Reshaping a nanobody against a VapC toxin

The target is a VapC family ribonuclease toxin from a Brevibacterium toxin-antitoxin system.

Target sequence: MKTDELELPDANVLIALFHRGHVHHESAAAWFNEVRRFATTPFTESAFLRLAMNPKIAGTAVGMADARRSLGSLRADSRWAFLEDDSSLVEPTVDLRGLGGYRQVTDYHLLNLIAGHDGWLATFDRKIAASLSQADRSLVRLLE

Starting nanobody sequence: EVQLVESGGGLVQAGGSLRLSCVASGITKSNFWFAWYRQPPGNERDWVATITNRSTNYADSVKGRFTVSRDNAKNTLYLQMNSLEPEDTATYYCWDPISPIWGQGTLVTVSS

Backbone model:
């Protein structure tokens, strides 16, 4: 039973959570309401800030101050943890044979990172989940 | 679209209490995430408290004195402020980090 495992939402889950009009907003919100512990890492925080400030993504003009406050609201949750970016795909703990191309590299990096911390990646990406070896599939929480 | 309207600010003596309200419109039931911020004169907006479906969280400077709550039937957030001090003087804002959108603010002045 995995009761205290850390969940790492990818940048797309974070954007969906912080964008009421996002097609996956309801799923991200449901995840956030139920998750027991979750993390951000420098990569997902940086990606969130960049995407939140992009009006094509956010649907409105959001400045750096408000983007930082939105991220800060997430970090203020007592369930939040900061996950240092301390892994490398040069020394993988996950099976890279399913990595099909350059577009999956970041997802595999995050999987490699969370594998070292007894947690799983929360994502909408069905293709990354399908690409993993059977032994590694437990590293993904696929959100609907 | 989300709109936030604060009320309940005013002048109060140190040691007194005040309850702020924030009426929210355009919110769905599945997503309740709001915060209170305050902006002292000449300063930046400082975080005060956050309420979600799962939790409430407070800045250290207000913990034990302030309580955030909600009334889902009225789509209203509350900030109960007890044991007020002059340094609590600020314009208080309701914040929806998900839009994001600010309310217009309500002024709280605490006199010694």
């Amino acid at each position: 039973m995995k009761t205290d495992e850390l969940e790492l939402p990818d940048a797309n889950v974070l954007i969906a959570l912080f964008h009421r009009g996002h097609v996956h907003h309801e799923s991200a919100a449901a995840w956030f309401n139920e998750v027991r512990r979750f993390a951000t890492t420098p990569f997902t925080e940086s990606a969130f800030l960049r995407l939140a400030m992009n009006p094509k993504i956010a649907g409105t003009a959001v400045g750096m101050a408000d983007a930082r406050r939105s991220l800060g609201s997430l970090r203020a949750d007592s369930r939040w943890a900061f996950l240092e970016d301390d892994s490398s795909l040069v020394e993988p703990t996950v099976d890279l044979r399913g990595l099909g191309g350059y577009r999956q590299v970041t997802d595999y990096h995050l999987l490699n990172l969370i594998a070292g911390h007894d947690g799983w990646l929360a994502t909408f990406d069905r293709k990354i989940a399908a690409s993993l070896s059977q032994a590694d599939r437990s590293l993904v929480r696929l959100l609907e | 679209e989300v709109q936030l309207v604060e009320s309940g600010g005013g002048l109060v003596q140190a040691g007194g209490s005040l309850r702020l309200s924030c009426v929210a419109s355009g919110i769905t039931k599945s997503n309740f995430w709001f915060a209170w911020y305050r902006q002292p004169p000449g300063n930046e907006r400082d975080w005060v408290a956050t309420i979600t479906n799962r939790s409430t969280n407070y800045a250290d400077s207000v913990k034990g004195r302030f309580t955030v709550s909600r009334d889902n039937a009225k789509n209203t957030l509350y900030l109960q402020m007890n044991s007020l001090e002059p340094e609590d003087t600020a314009t208080y804002y309701c914040w929806d980090p998900i839009s994001p959108i600010w309310g217009q603010g309500t002024l709280v002045t605490v006199s010694s």

Every structure and binding outcome we discuss is computed rather than measured.

Round one is Ser30Asp+Pro97Ala, numbering sequentially along each chain, and predicted affinity rises. In CDR1, Ser30 hydrogen-bonds to the target's Glu26 and Asn33, whereas Asp30 only grazes Asn33. In CDR3, Ala97 keeps proline's contact with target Phe18 and its backbone hydrogen bond to Ser70, but leaves Ser73. Meanwhile the binder's Asn31 picks up target Glu26, and its Trp33 gains a hydrogen bond to target Ser73. The loops may be settling more comfortably, though we cannot credit either swap alone. Both carry forward into our best design so far, the incumbent.

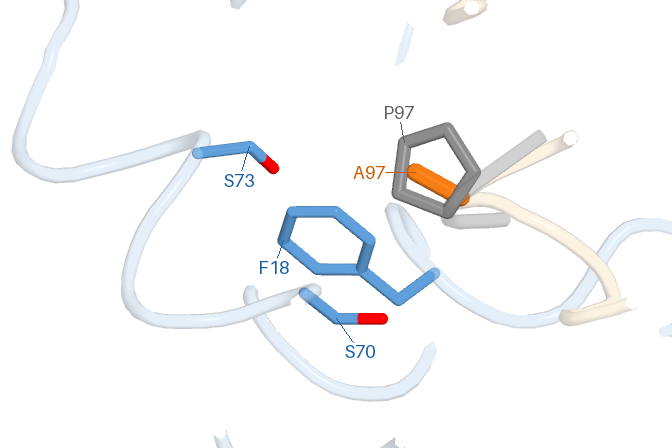
Pro97Ala beside target Phe18, Ser70 and Ser73, with the old side chain gray, the new one orange and target residues blue. Dashes in these pictures mark polar contacts in a single prediction; a bond that most other predictions lack is treated as absent in the text.

Round two tries Trp33Phe+Ala97Pro, and predicted affinity holds about level. Phenylalanine at this CDR1 position still lies against the target's Phe18, Phe32, Ser73 and Leu74, giving up Leu17 and the hydrogen bond to Ser73. The restored proline touches target Phe18 and Ser70, this time without the backbone hydrogen bond. A smaller ring seems acceptable at 33, although the swaps could be offsetting each other. The incumbent stays.

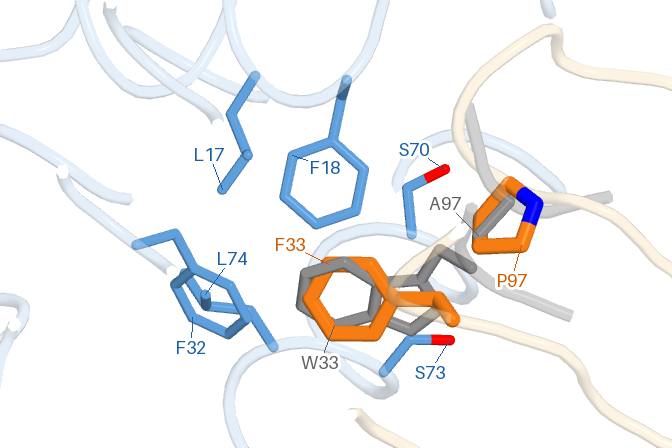
Trp33Phe+Ala97Pro among target Leu17, Phe18, Phe32, Ser70, Ser73 and Leu74.

In round three, Arg54Ser+Ile98Gln is strongly disfavored by the calculation. In the incumbent, Arg54 in CDR2 hydrogen-bonds to the target backbone at Asn33 and Val35, while Ile98 in CDR3 nestles against target Phe18, His19, Arg20 and His25. The variant cannot be placed reliably on the target, so we have no new contacts to inspect. Perhaps it loosens both loops at once. We keep neither swap.

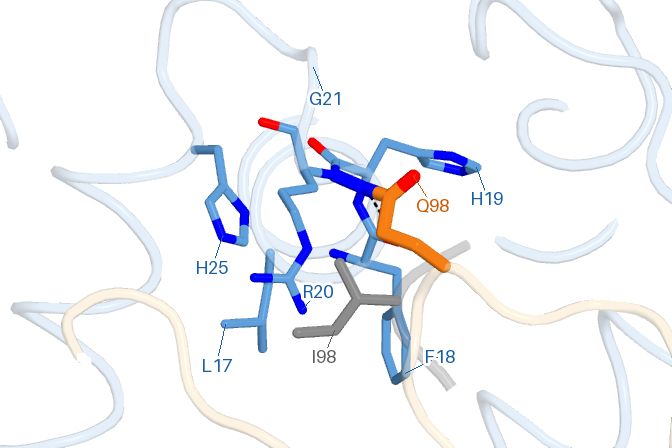
Ile98Gln with the target's Phe18, His19, Arg20 and His25.

Round four, Thr56Ile, leaves the calculation essentially indifferent. Neither side chain at this CDR2 position makes lasting contact with the target, which probably explains the tolerance. Elsewhere, binder Lys29 gains a salt bridge to target Glu26 and binder Trp47 meets target Ala76, without evident benefit. We retain threonine.

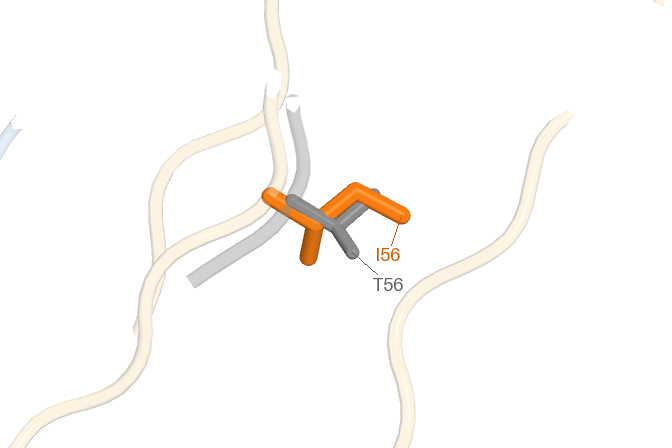
Thr56Ile, with no target residue near enough to draw.

Round five brings Trp33Ile+Pro100Ile, which is predicted to stabilize the complex. Ile33 holds on to the target's Phe18, Phe32 and Ser73, while shedding tryptophan's contacts with Leu17 and Leu74 and its hydrogen bond to Ser73. In CDR3, Ile100 rests on target Val62 and Asp66, just as proline does. Over in CDR2, Thr50 now touches target Ala76 and Thr52 hydrogen-bonds to target Asp77, though some contacts elsewhere disappear. One reading is that less bulk at 33 lets CDR2 sit closer, but the swaps are not separated. Both join the incumbent.

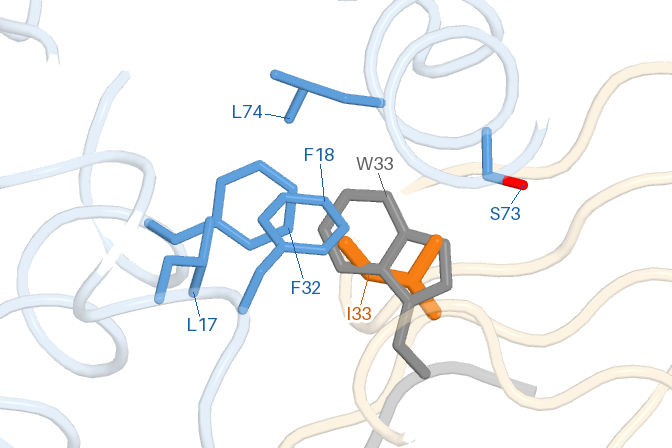
Trp33Ile among target Leu17, Phe18, Phe32, Ser73 and Leu74.

With Ile33Thr in round six, predicted affinity falls sharply. Isoleucine lies against the target's Phe18, Phe32 and Ser73; with threonine, no dependable binding arrangement emerges. Threonine is also branched, but it is smaller and carries a hydroxyl. Since tryptophan, phenylalanine and isoleucine are all accommodated here, we can infer that this aromatic patch wants a substantial hydrophobic partner. Ile33 stays.

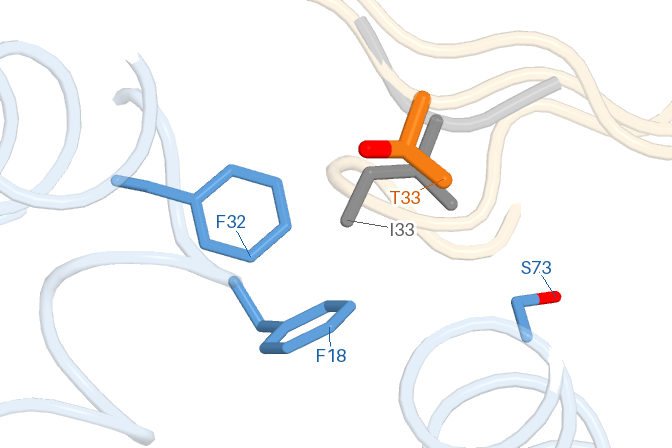
Ile33Thr facing target Phe18, Phe32 and Ser73.

Round seven is Asn53Arg, and the variant is expected to bind about as well as the incumbent. This CDR2 residue trades a hydrogen bond to target Asn33 for simple packing against it. Binder Asp30 gains a backbone hydrogen bond to that same residue, and binder Asn31 bonds to target Glu26, which may compensate. The swap is not adopted.

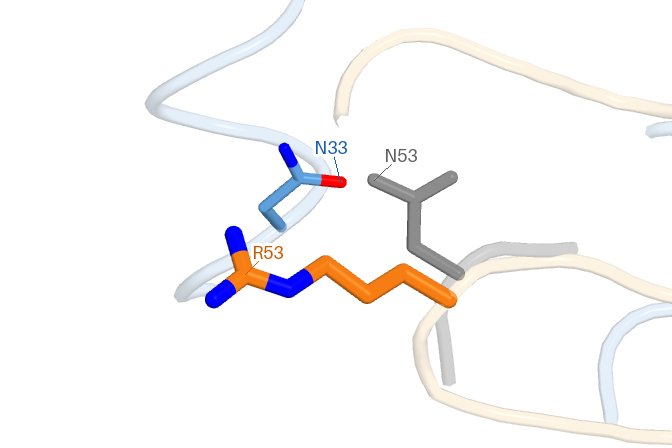
Asn53Arg next to the target's Asn33.

In round eight, Ala35Asp is favored by the calculation. Alanine, in CDR1, only brushes the target's Ser73, while aspartate reaches far enough to hydrogen-bond with it. This is an unusually clean comparison, with a single swap and no other contact changing. A carboxylate is a good acceptor for a serine hydroxyl, so the new bond is the likely source of the gain. Asp35 enters the incumbent.

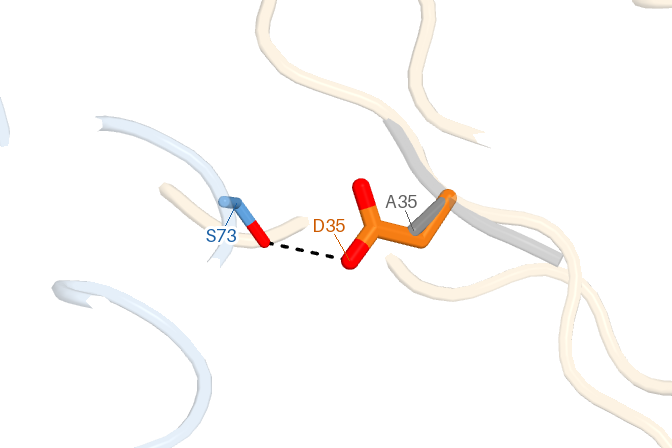
Ala35Asp next to the target's Ser73.

Round nine combines Asn53His+Arg54Ser, and we get what is expected to be a weaker binder. His53 touches target Asn33 but lacks asparagine's hydrogen bond. Ser54 still touches target Arg79 but loses arginine's bond to the Asn33 backbone. You might expect removing a positive charge beside Arg79 to help, yet any relief seems outweighed by the lost bonds. This variant does keep a defined pose, hinting that Gln98 contributes to the larger drop in round three. The incumbent stands.

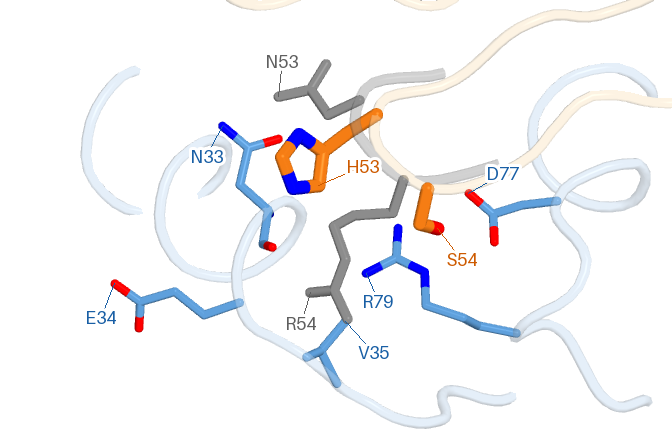
Asn53His+Arg54Ser near target Asn33, Glu34, Val35, Asp77 and Arg79.

For round ten we take Asn57Leu, and predicted affinity falls. Asn57, in CDR2, both touches the target's Ala76 and hydrogen-bonds to its backbone. Leucine is similar in size and keeps the touch, but its side chain cannot make that bond. Packing elsewhere shifts in both directions, so the missing polar contact is the simplest explanation. We keep asparagine.

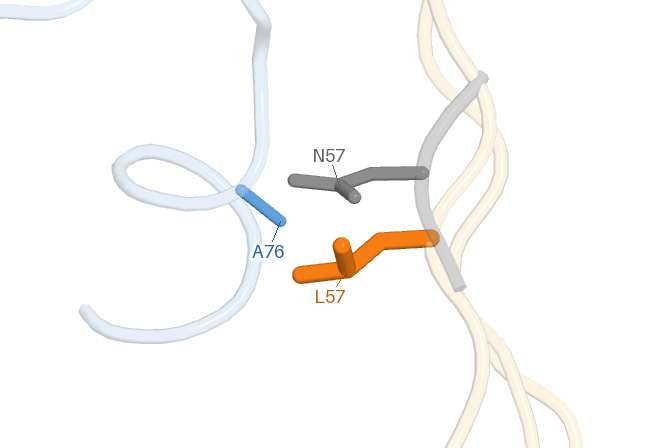
Asn57Leu beside the target's Ala76.

Round eleven, Ile98Trp+Ile100Asn, is predicted to destabilize the complex. Trp98 extends isoleucine's contacts with target Phe18 and Arg20 to Leu17, His25 and Phe32, and adds a backbone hydrogen bond with Arg20. Asn100 hydrogen-bonds to target Asp66 but leaves Val62. Meanwhile, the binder's Asn31 and Ser99 lose their hydrogen bonds to target Arg20, and its Ala97 loses the bond to target Ser70. The big ring may displace its neighbors, or position 100 may miss its hydrophobic contact. Touching more of the target is evidently no guarantee, and both swaps are dropped.

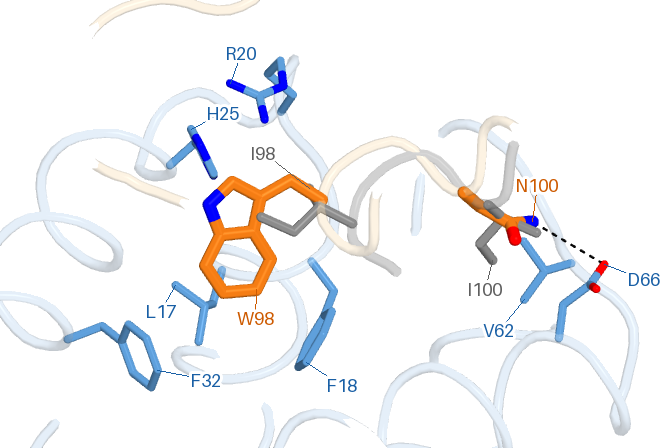
Ile98Trp+Ile100Asn with target Leu17, Phe18, Arg20, His25, Phe32, Val62 and Asp66.

Round twelve pairs Asp35Ile+Arg54Lys, and the calculation disfavors it heavily. The incumbent uses these positions to hydrogen-bond with target Ser73 and the Asn33 backbone; the variant finds no convincing fit. Lysine preserves the charge, and even serine at 54 allows a pose in round nine, so suspicion leans toward the branched, nonpolar Ile35. That remains an inference, and neither swap survives.

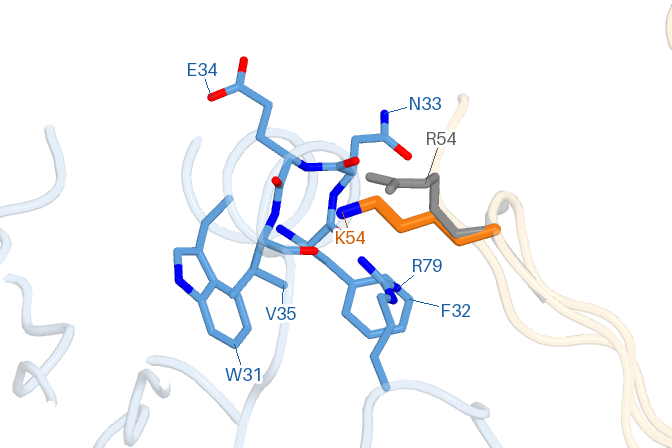
Arg54Lys laid onto the earlier design's pose, near target Asn33, Glu34, Val35 and Arg79.

In round thirteen, with Asn31Tyr+Arg54Gly, predicted affinity drops. In CDR1, Tyr31 keeps the contact with target Ala29 and adds packing and a hydrogen bond at His25, but the backbone hydrogen bond to Arg20 goes. Gly54 has no persistent contact, surrendering both target Asn33 and Arg79. Either loss could outweigh what tyrosine adds, and the incumbent is unchanged.

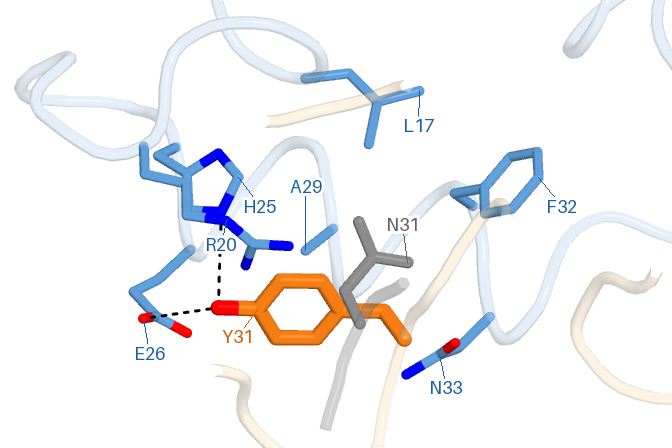
Asn31Tyr among target Arg20, His25, Glu26 and Ala29.

Round fourteen returns to Asn53Arg, now with Asp35 present, and predicted affinity again hardly moves. Arginine lies against target Asn33 without asparagine's hydrogen bond, and binder Asn31 once more picks up target Glu26. The bond from position 53 appears replaceable, which nudges our reading of round nine toward the loss of Arg54. We stay with Asn53.

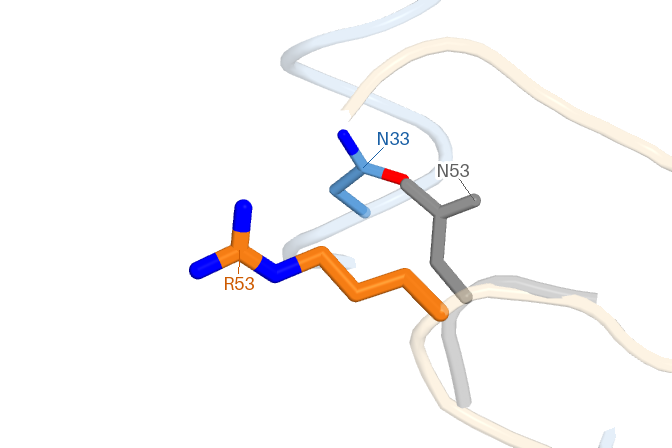
Asn53Arg alongside target Asn33.

Round fifteen is Phe32Ala+Thr52Gly, expected to be a much weaker binder. The binder's own residue 32, in CDR1, only skims target Arg20 before and after. Thr52, however, rests against the target's Phe32 and hydrogen-bonds to Asp77, and glycine does neither. Binder Ser55 takes up a bond to Asp77, while binder Asn31 loses its bond to target Arg20. The contacts point toward position 52, although removing a ring could also unsettle CDR1. Both swaps are set aside.

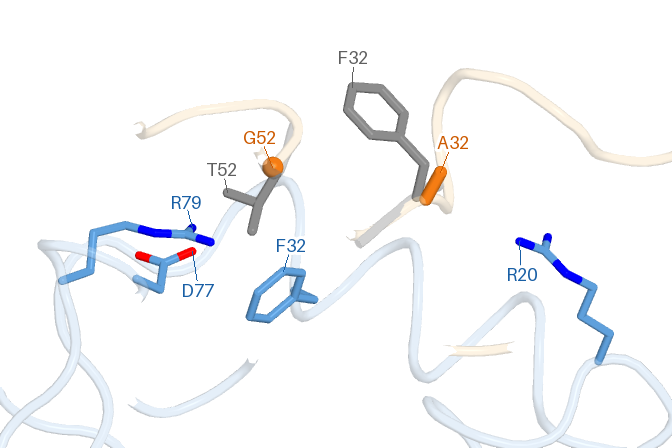
Phe32Ala+Thr52Gly with the target's Arg20, Phe32, Asp77 and Arg79.

In round sixteen, Arg54Met+Ala97Arg is predicted to destabilize the complex severely. There is no trustworthy pose to examine. Methionine cannot reproduce arginine's hydrogen bond to the target's Asn33 backbone. And Ala97 sits close enough for its backbone to bond with target Ser70, so a long, charged side chain may not fit where compact alanine and proline do. We cannot divide the blame, and we keep the incumbent.

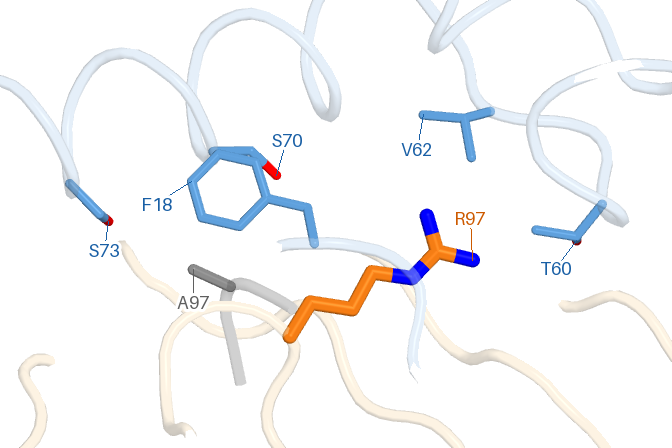
Ala97Arg near target Phe18, Thr60, Val62, Ser70 and Ser73.

Round seventeen tests Asp35Gly+Asp96Asn, and predicted affinity falls steeply. Gly35 loses the hydrogen bond to target Ser73, and neutral Asn96 in CDR3 loses the salt bridge to target Arg20; neither stays in contact with the target. The binder's Ile27 and Asn31 also let go of Arg20. That suggests Asp96 holds the arginine in place for its other partners, though this pair does not isolate the effect. Both aspartates remain.

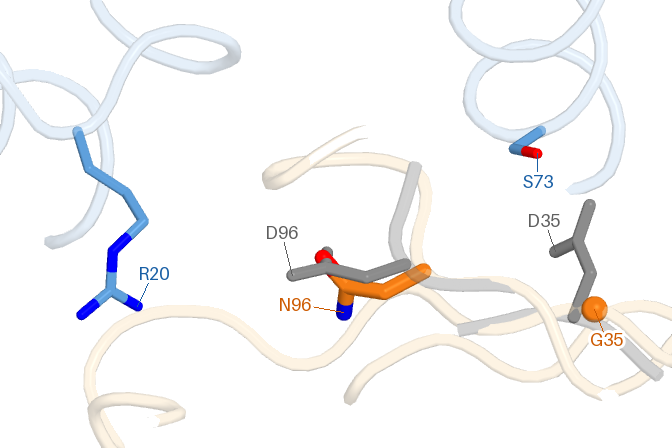
Asp35Gly+Asp96Asn with target Arg20 and Ser73.

Round eighteen takes Thr52Gly alone, and it is strongly disfavored by the calculation. Again the contact with target Phe32 and the hydrogen bond to Asp77 vanish, and a substitute bond from binder Ser55 fails to compensate. So this swap suffices for a large drop like that in round fifteen. Threonine plausibly suits the spot by offering a methyl to the ring and a hydroxyl to the carboxylate, while glycine may also loosen the loop. Thr52 stays.

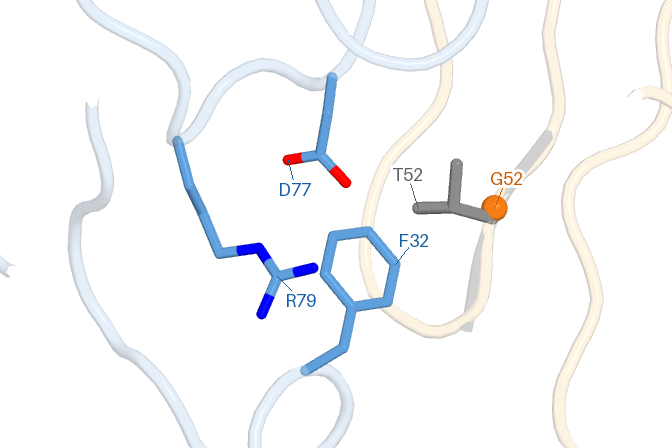
Thr52Gly beside target Phe32, Asp77 and Arg79.

The best design overall is therefore the incumbent from round eight, carrying Ser30Asp+Trp33Ile+Ala35Asp+Pro97Ala+Pro100Ile. It is expected to be a much stronger binder than the start, and its interface is modelled with confidence.

Final sequence: EVQLVESGGGLVQAGGSLRLSCVASGITKDNFIFDWYRQPPGNERDWVATITNRSTNYADSVKGRFTVSRDNAKNTLYLQMNSLEPEDTATYYCWDAISIIWGQGTLVTVSS

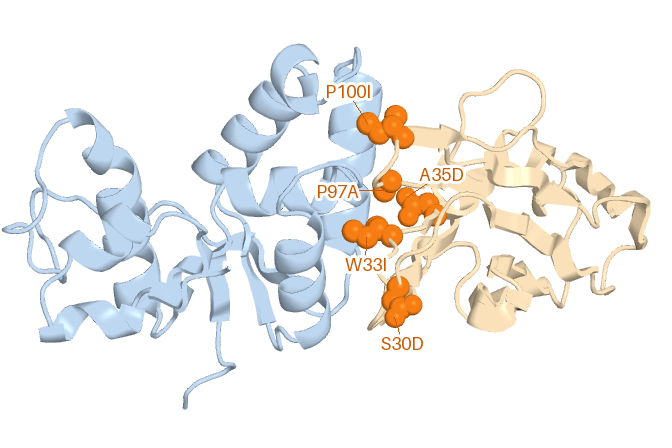
The final complex, with the target pale blue, the binder pale orange and side chains that differ from the start as orange spheres.

So what does this target want? The predictions favor a hydrophobic side chain at binder position 33, against the target's Phe18 and Phe32, surrounded by well-placed polar groups. Single swaps support aspartate at 35 for target Ser73, threonine at 52 for target Phe32 and Asp77, and asparagine at 57 for the target's Ala76 backbone.

On the less direct evidence of paired swaps, they favor aspartate at 96 opposite target Arg20, a compact residue at 97 by target Ser70, and isoleucines at 98 and 100 against target Phe18 and Val62, respectively. They also favor keeping Arg54, which reaches the target's Asn33 backbone despite the nearby positive charge. Binder positions 53 and 56 look more forgiving.

What the predictions steer us away from is a small polar residue at 33, glycine at 52 and leucine at 57, and, more tentatively, bulk at 35, 97 or 98 and loss of the charge at 96. Above all, they favor adding a contact where it leaves the existing hydrogen bonds intact.